# Side-chain replacements in a minibinder against a Sphingobacterium DinB family protein

A binder at this site must cover exposed hydrocarbon while accommodating the charges beside it. The target, a DinB family protein from Sphingobacterium, presents a largely helical surface on which isoleucine, valine and alanine lie among lysine, arginine, acidic and small polar side chains. Covering the nonpolar groups is generally favorable, but any polar group stripped of water needs a new partner.

Target sequence: MEINQHISRAISEVFDQVLKQLQDLDEHRLNQQPADGGWSIGQTVEHILRSSSGIPDQKVQVFNRAYDEQVPALKQLFLDLNSKYQSDSFFLPKQEHYEINDLKNRIIANKTKLIVDIKDKDLTLLCMDREFPQLGYLTRFEWLMGICTHTQRHVYQIERIRKEVVA

Starting design, an 81-residue minibinder: MTLKEMPTGVVGTMEELGNQYEDAEDEVVANGRKIAADPGNQTAQRKPAYFSKREDTLAKIIRFLLWLIEKLNEMIAEEEQ

Predicted complex (target, then binder):
Amino acid sequence: MEINQHISRAISEVFDQVLKQLQDLDEHRLNQQPADGGWSIGQTVEHILRSSSGIPDQKVQVFNRAYDEQVPALKQLFLDLNSKYQSDSFFLPKQEHYEINDLKNRIIANKTKLIVDIKDKDLTLLCMDREFPQLGYLTRFEWLMGICTHTQRHVYQIERIRKEVVA
Amino acid sequence: MTLKEMPTGVVGTMEELGNQYEDAEDEVVANGRKIAADPGNQTAQRKPAYFSKREDTLAKIIRFLLWLIEKLNEMIAEEEQ
């Protein structure tokens, strides 16, 4: 299977799950803060949008390791139910009120942009503009899988909030 | 149709073309598997140019629509000032 097709399907699947969580959700429920004082669904989706706009691949380099070597570490980091992850402040939601159609449109746009941006790119190359903390330099493929696994973590978070605010 | 309504219409079209783009990508992979399994398959040998051209065209259109959405949002933001 071509690795570009593989990551395109992974991106589509996780972003479509975000859109599914937004189905039949009115704006009151979208912006309702859960009882534990955490993010609303709207704030969580804004965080996904702010952390899924691209990958740091202006400079790239060939490196002699498997293109997906760090994927298990990324999955452990984001999908471990007990792990705590602190986002850089740039990625935090900045507003308390969001509009449902604006968030849906921006999710569709981010998904589609990620999928077409990888066209004709070698996903096995290391992205040299910055390291991922404690994992080092990642390939394009690994950065994109990081987006997928991070987004999947927040889909689970939205599912928990939705059970509380829709119930 | 008002200026504020235009981004939603453009996003809907872009989403439809995105689905077609993924289908085209699947066809490119599927055809490559046919060639690998039977290099003498002349129908499969001719199809890569067609599937690749469709994928290229869809990517160009989608990139234009992404640019258009960004432009429309800038215009809406200026009008709301």

Every structure and binding outcome described here is computed, not measured. The binder meets the target with its helices 1 and 2. Each mutant is made from, and compared with, the working design, meaning the best design so far. All replacements are in the binder.

## 1. Tyr21Val + Arg63Met

The Tyr21Val + Arg63Met mutant scores far below the starting design. Tyr21, on helix 1, originally rests against the target's Ile115, Val116 and Lys119, while Arg63, on helix 2, hydrogen-bonds to the backbone of target Val116. The mutant cannot be placed reliably. Valine lacks the ring's reach and the methionine side chain cannot donate that bond, so either could be responsible.

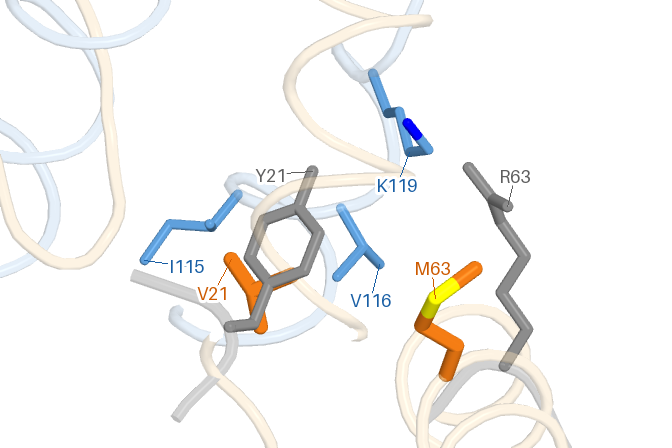
Tyr21Val + Arg63Met overlaid on the earlier pose near target Ile115, Val116 and Lys119, with old side chains gray, new ones orange and target residues blue. Each close-up shows one of several predicted models, with close polar atoms joined by dashes; the discussion ignores those that don't recur across predictions.

## 2. Glu22Met + Ile62His

Predicted affinity decreases sharply with Glu22Met + Ile62His. In the working design, Glu22 on helix 1 hydrogen-bonds to target Ser12 and lies against Ile115, and Ile62 on helix 2 covers target Thr112 and Val116. No dependable binding mode emerges for the mutant. A polar imidazole may suit that patch less well than isoleucine, although its effect cannot be separated from the methionine's.

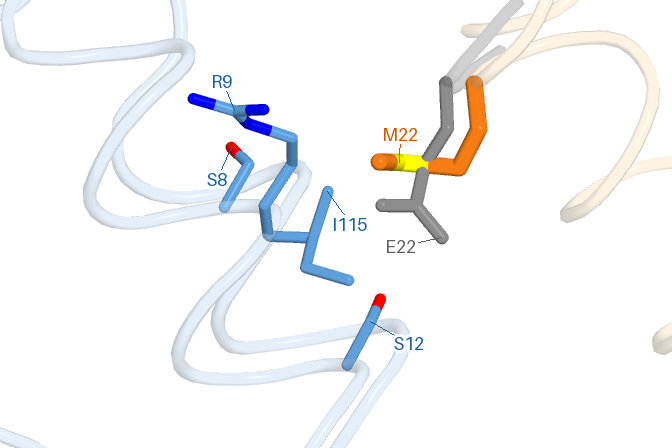
Glu22Met superimposed on the earlier pose, with target Ser8, Arg9, Ser12 and Ile115.

## 3. Glu25Leu + Val29Glu

Glu25Leu + Val29Glu, both on helix 1, is predicted to be deleterious. Glu25 contacts target Gln5 and hydrogen-bonds to Ser8, whereas leucine only grazes these residues and Ile115. Val29 touches target Glu2 and Gln5; glutamate there keeps Gln5 and forms a salt bridge with target Arg9. Binder Arg33 also comes close to that arginine, and this repulsion, with the lost hydrogen bond, may outweigh the new bridge.

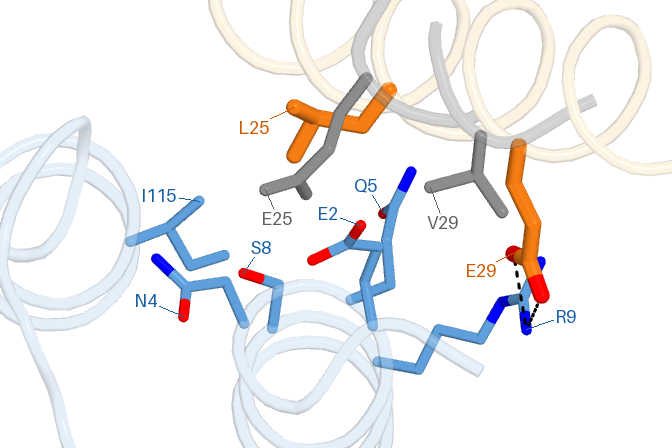
Glu25Leu + Val29Glu beside target Glu2, Gln5, Ser8, Arg9 and Ile115.

## 4. Arg63Pro + Leu66Val

Arg63Pro + Leu66Val is expected to hurt greatly. On helix 2, Arg63 normally bonds to the backbone of target Val116, and Leu66 sits against target Ala109 and Lys113. The mutant's position on the target is uncertain. Proline cannot reproduce the arginine's bond and tends to disrupt helices, while valine is shorter than leucine and a poorer helix former.

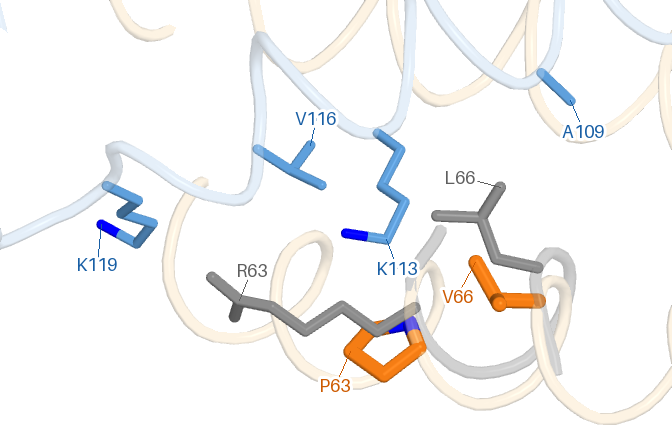
Arg63Pro + Leu66Val laid onto the earlier pose, near target Ala109, Lys113, Val116 and Lys119.

## 5. Glu15His + Arg63Val

With Glu15His + Arg63Val, the binder is predicted to bind much more weakly. Glu15 on helix 1 lies against target Ile108 beforehand, but the mutant's contacts cannot be assigned with confidence. Valine cannot make the side-chain bond from position 63 to the target backbone, a plausible cost, though histidine may contribute too.

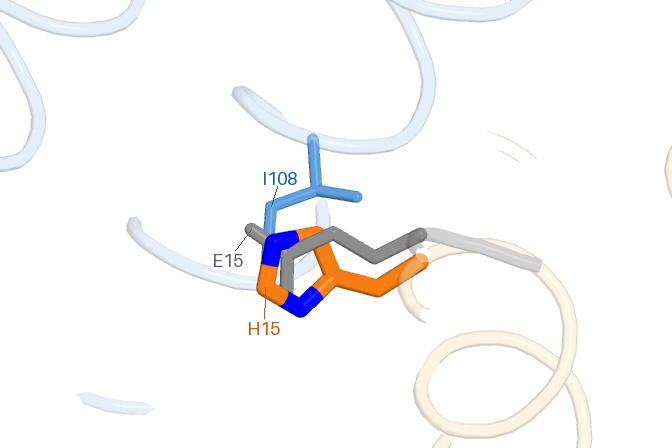
Glu15His next to target Ile108.

## 6. Leu66Phe

The single replacement Leu66Phe scores below the working design. Phenylalanine touches the same target residues as leucine, Ala109 and Lys113, and binder Arg63 adds packing against target Val116. These contacts do not explain the decline; a rigid ring may simply fit less comfortably than a branched aliphatic chain.

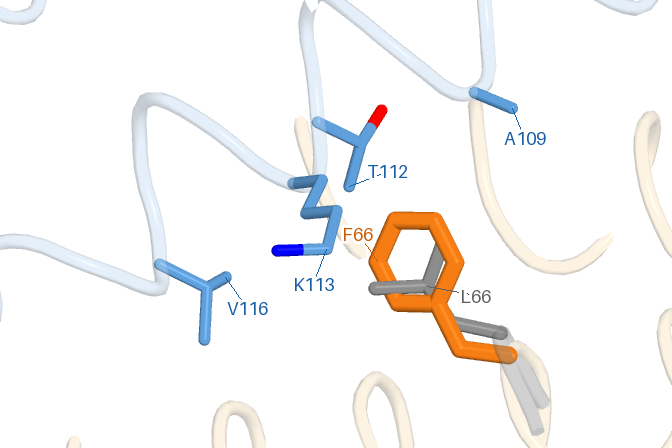
Leu66Phe with target Ala109, Thr112, Lys113 and Val116.

## 7. Ala59Ile

Ala59Ile is predicted to be strongly deleterious. Ala59, on helix 2, lies against target Lys119, and with isoleucine in its place no trustworthy complex is obtained. The helix probably passes too close to the lysine to accept a bulky, branched side chain.

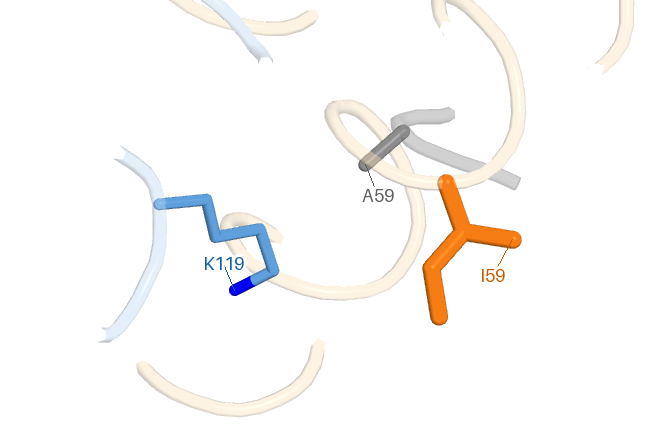
Ala59Ile overlaid on the earlier pose beside target Lys119.

## 8. Tyr21Phe

Tyr21Phe causes a large decrease in predicted affinity. The ring that meets target Ile115, Val116 and Lys119 loses only its hydroxyl, yet the mutant has no well-defined placement. No hydrogen bond to the target is seen for that hydroxyl, so the contacts leave the cause open. A polar tip may suit the edge of this nonpolar patch.

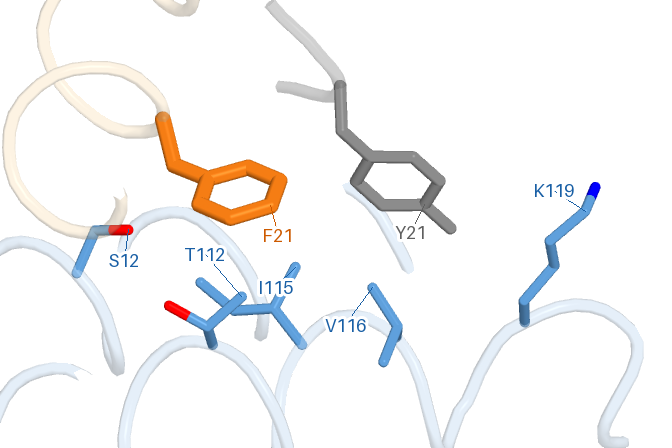
Tyr21Phe superimposed on the earlier pose, among target Ser12, Thr112, Ile115, Val116 and Lys119.

## 9. Arg33Gln

The Arg33Gln mutant scores far below the working design, which is still the starting sequence. Arg33, on helix 1, has no persistent target contact at this stage, and the mutant does not dock convincingly, so contacts offer no explanation. Removing a positive charge from an acid-rich helix might disturb its stability or its longer-range electrostatics.

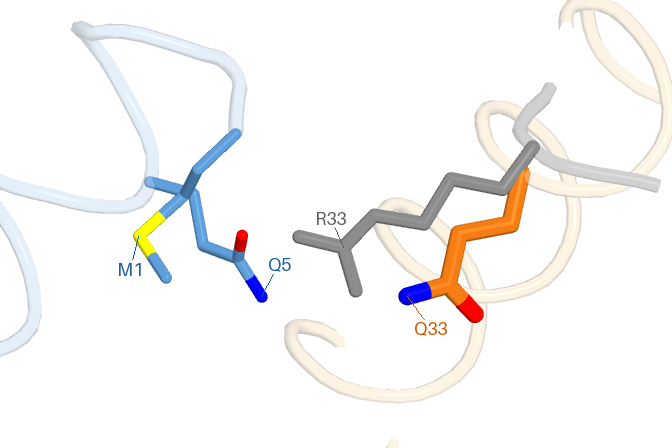
Arg33Gln laid onto the earlier pose, with target Met1 and Gln5.

## 10. Glu55Ala

Predicted affinity increases greatly with Glu55Ala, and this mutant becomes the working design. Position 55, on helix 2, only brushes target Lys119 with either side chain. The contacts change on helix 1: binder Glu25 leaves target Gln5 and Ser8 to form a salt bridge with Lys119, and binder Glu22 gains a hydrogen bond to target Ser8. One reading is that removing a carboxylate relieves crowding of negative charge around the lysine, letting a better-placed acid pair with it. Alanine's preference for helices may also contribute.

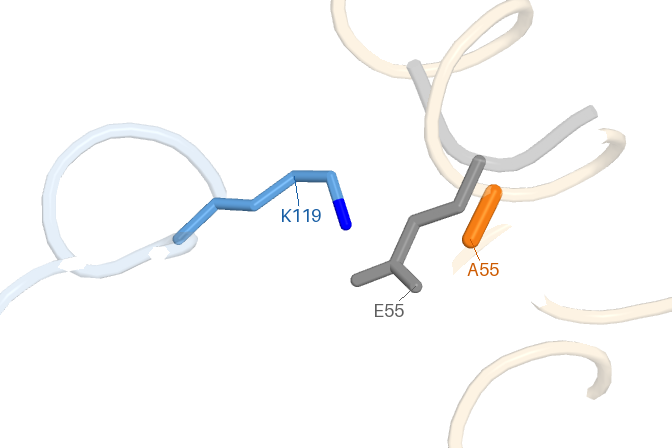
Glu55Ala near target Lys119.

## 11. Gly18Leu

Gly18Leu is predicted to be neutral and is not carried forward. Gly18, on helix 1, scarcely reaches target Ile115, whereas leucine settles against Lys111, Thr112 and Ile115. Meanwhile, binder Glu22 loses its hydrogen bond to target Ser8 and its packing against Ser8 and Arg9. The gain in one place appears to be cancelled by the loss a helical turn away.

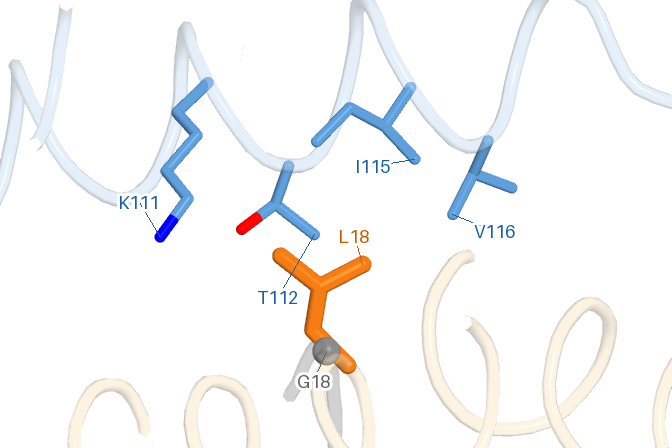
Gly18Leu with target Lys111, Thr112, Ile115 and Val116.

## 12. Thr8Val + Arg63Thr

Together, Thr8Val + Arg63Thr are expected to hurt severely. Binder Thr8, on helix 1, hydrogen-bonds to target Asn105; valine, similar in shape but without a hydroxyl, keeps only a glancing contact. Thr63 likewise skims target Val116, where arginine bonds to the backbone. Losing these polar anchors is a likely cause, though their shares are unknown.

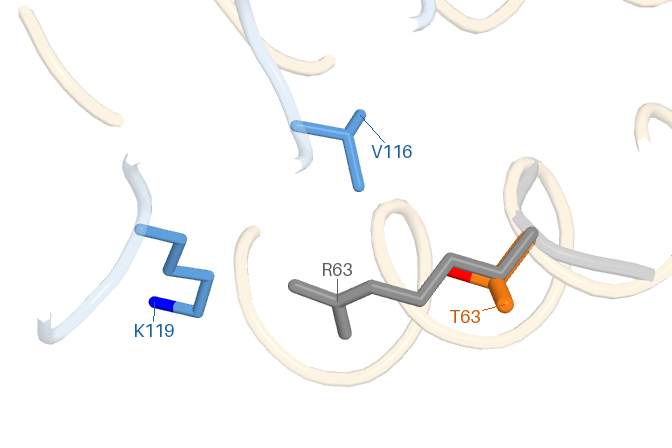
Arg63Thr beside target Val116 and Lys119.

## 13. Arg33Tyr + Arg63Leu

The Arg33Tyr + Arg63Leu mutant is predicted to bind more weakly. In the current working design, Arg33 forms a salt bridge with target Glu2, which tyrosine exchanges for a hydrogen bond. Leu63 rests on target Val116 without bonding to its backbone. Binder Val29 also loses contact with target Glu2, as does binder Ala59 with target Lys119. The new interactions seem to compensate only partly for those of the arginines.

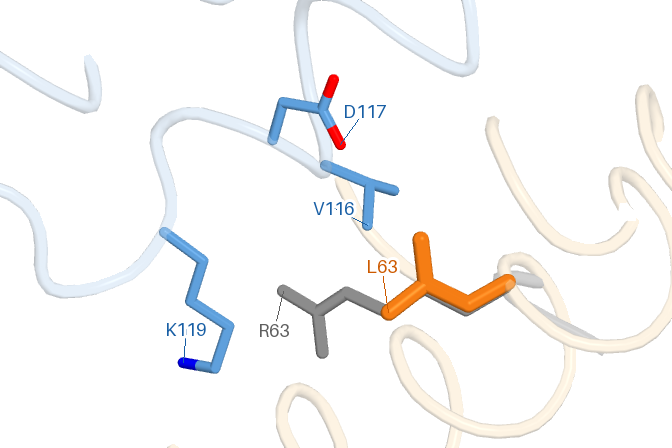
Arg63Leu with target Val116, Asp117 and Lys119.

## 14. Tyr21Gln + Val29Asn

Tyr21Gln + Val29Asn scores far below the working design. Amides replace both the ring lying on target Ile115, Val116 and Lys119 and the valine touching target Glu2 and Gln5. The resulting complex is too uncertain to describe. Both replacements reduce the nonpolar surface available for packing, which may account for the result.

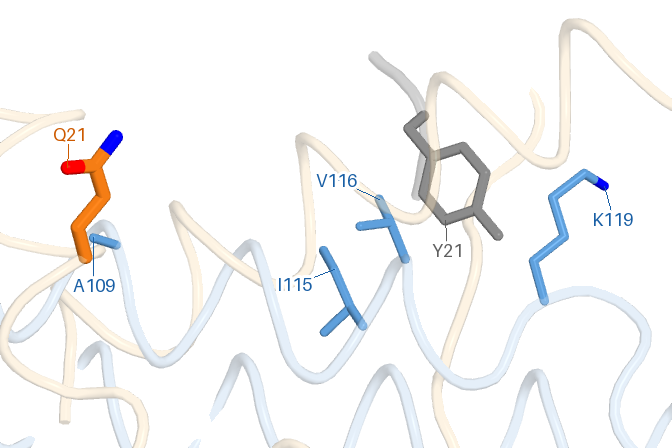
Tyr21Gln overlaid on the earlier pose, near target Ala109, Ile115, Val116 and Lys119.

## 15. Tyr21Trp + Glu22Thr

For Tyr21Trp + Glu22Thr, predicted affinity decreases steeply. Both original residues touch target Ile115, and Glu22 also lies along target Ser8 and Arg9 and hydrogen-bonds to Ser8 and Ser12. The mutant yields no reliable arrangement. Tryptophan may be too large for the tyrosine's place, or the short, β-branched threonine may fail to span the surface that glutamate covers.

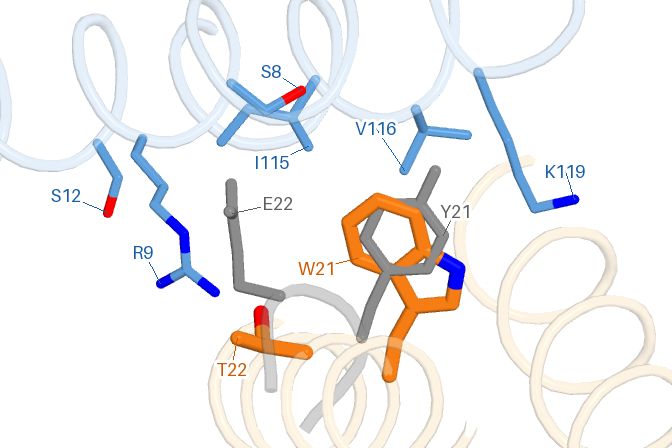
Tyr21Trp + Glu22Thr among target Ser8, Arg9, Ser12, Ile115, Val116 and Lys119.

## 16. Ala59Tyr + Leu66Gln

The combination Ala59Tyr + Leu66Gln is predicted to be highly deleterious. Tyr59 keeps alanine's contact with target Lys119 and adds Val116, but Gln66 gives up leucine's packing on target Ala109 and Lys113, only grazing Thr112, Lys113 and Val116. Salt bridges appear from binder Glu15 to target Lys111 and from binder Arg63 to target Asp117, while binder Met14 and Glu22 lose packing on target Ile108 and Ser8, respectively. Bulk at position 59, polarity at 66, or both may unsettle the fit more than new ion pairs can repay.

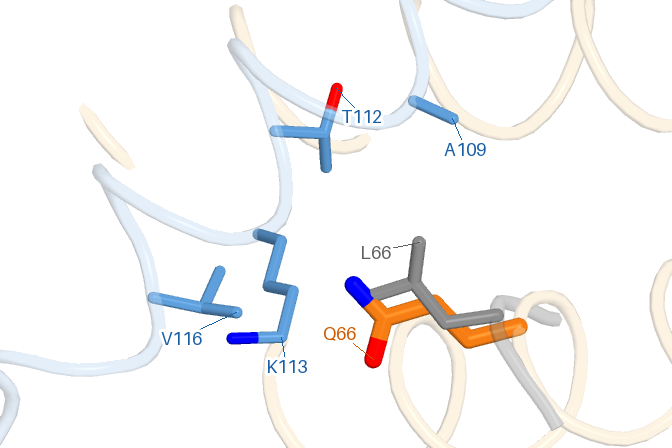
Leu66Gln with target Ala109, Thr112, Lys113 and Val116.

## 17. Glu22Leu + Pro48Tyr

The Glu22Leu + Pro48Tyr mutant is predicted to bind more tightly and becomes the working design. Leu22 forfeits glutamate's hydrogen bonds to target Ser8 and Ser12 but still lies against Ser8, Arg9 and Ile115, and its backbone hydrogen-bonds to Arg9. Binder Glu15 gains a salt bridge with target Lys111. Leucine may fill this space without the cost of desolvating a charge. Position 48 has no lasting target contact before or after, although removing proline could steady helix 2. Neither replacement is tested alone, so the credit belongs to the pair.

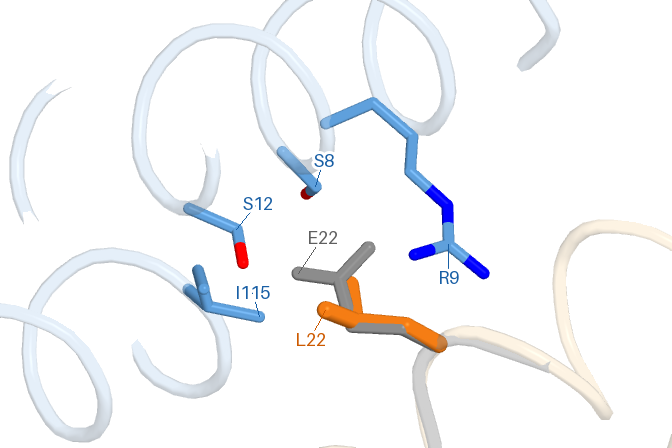
Glu22Leu beside target Ser8, Arg9, Ser12 and Ile115.

## The resulting design and the preferences of the site

The best design overall carries Glu22Leu + Pro48Tyr + Glu55Ala. It scores far above the starting design, and its interface is predicted with confidence.

Final sequence: MTLKEMPTGVVGTMEELGNQYLDAEDEVVANGRKIAADPGNQTAQRKYAYFSKRADTLAKIIRFLLWLIEKLNEMIAEEEQ

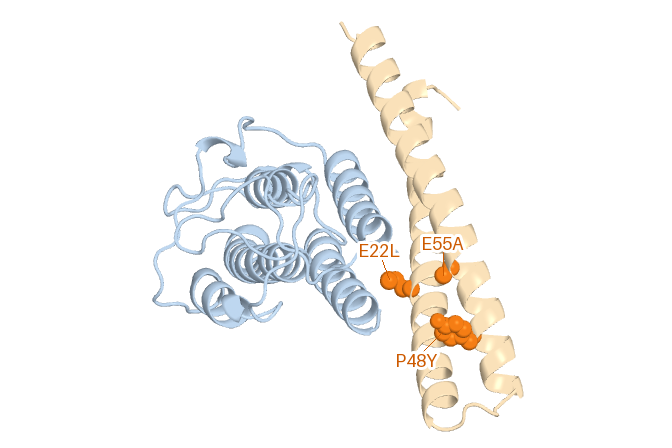
The whole final complex, with the target pale blue, the binder pale orange and side chains that differ from the start as orange spheres.

The predictions favor a closely fitted, mostly nonpolar cover for the target helix running from Asn105 to Val116. Binder Val11, Met14 and Tyr21 supply it from helix 1, and Ile62 and Leu66 from helix 2. Single replacements support tyrosine over phenylalanine at position 21, leucine over phenylalanine at 66, and small alanine over isoleucine at 59. Leucine at 22, reaching both target Arg9 and Ile115, is favored in company with binder Tyr48.

Around this core, the models favor complementary polar groups. Binder Thr8 hydrogen-bonds to target Asn105, and binder Arg63 to the backbone of target Val116. Every mutant lacking Arg63 scores lower, although each carries a second replacement. Salt bridges join binder Glu15 to target Lys111, binder Asp23 and Asp26 to target Arg9, binder Glu25 and Asp56 to target Lys119, and binder Arg33 to target Glu2. At binder position 55, alanine is strongly preferred to a further acid near that lysine.

The predictions argue against bulk at position 59, replacing Tyr21 or Leu66, and giving up Arg33 or Arg63. Paired replacements also caution against polar side chains at positions 29 and 62. Extra packing or a new salt bridge is not expected to help if it displaces good contacts elsewhere.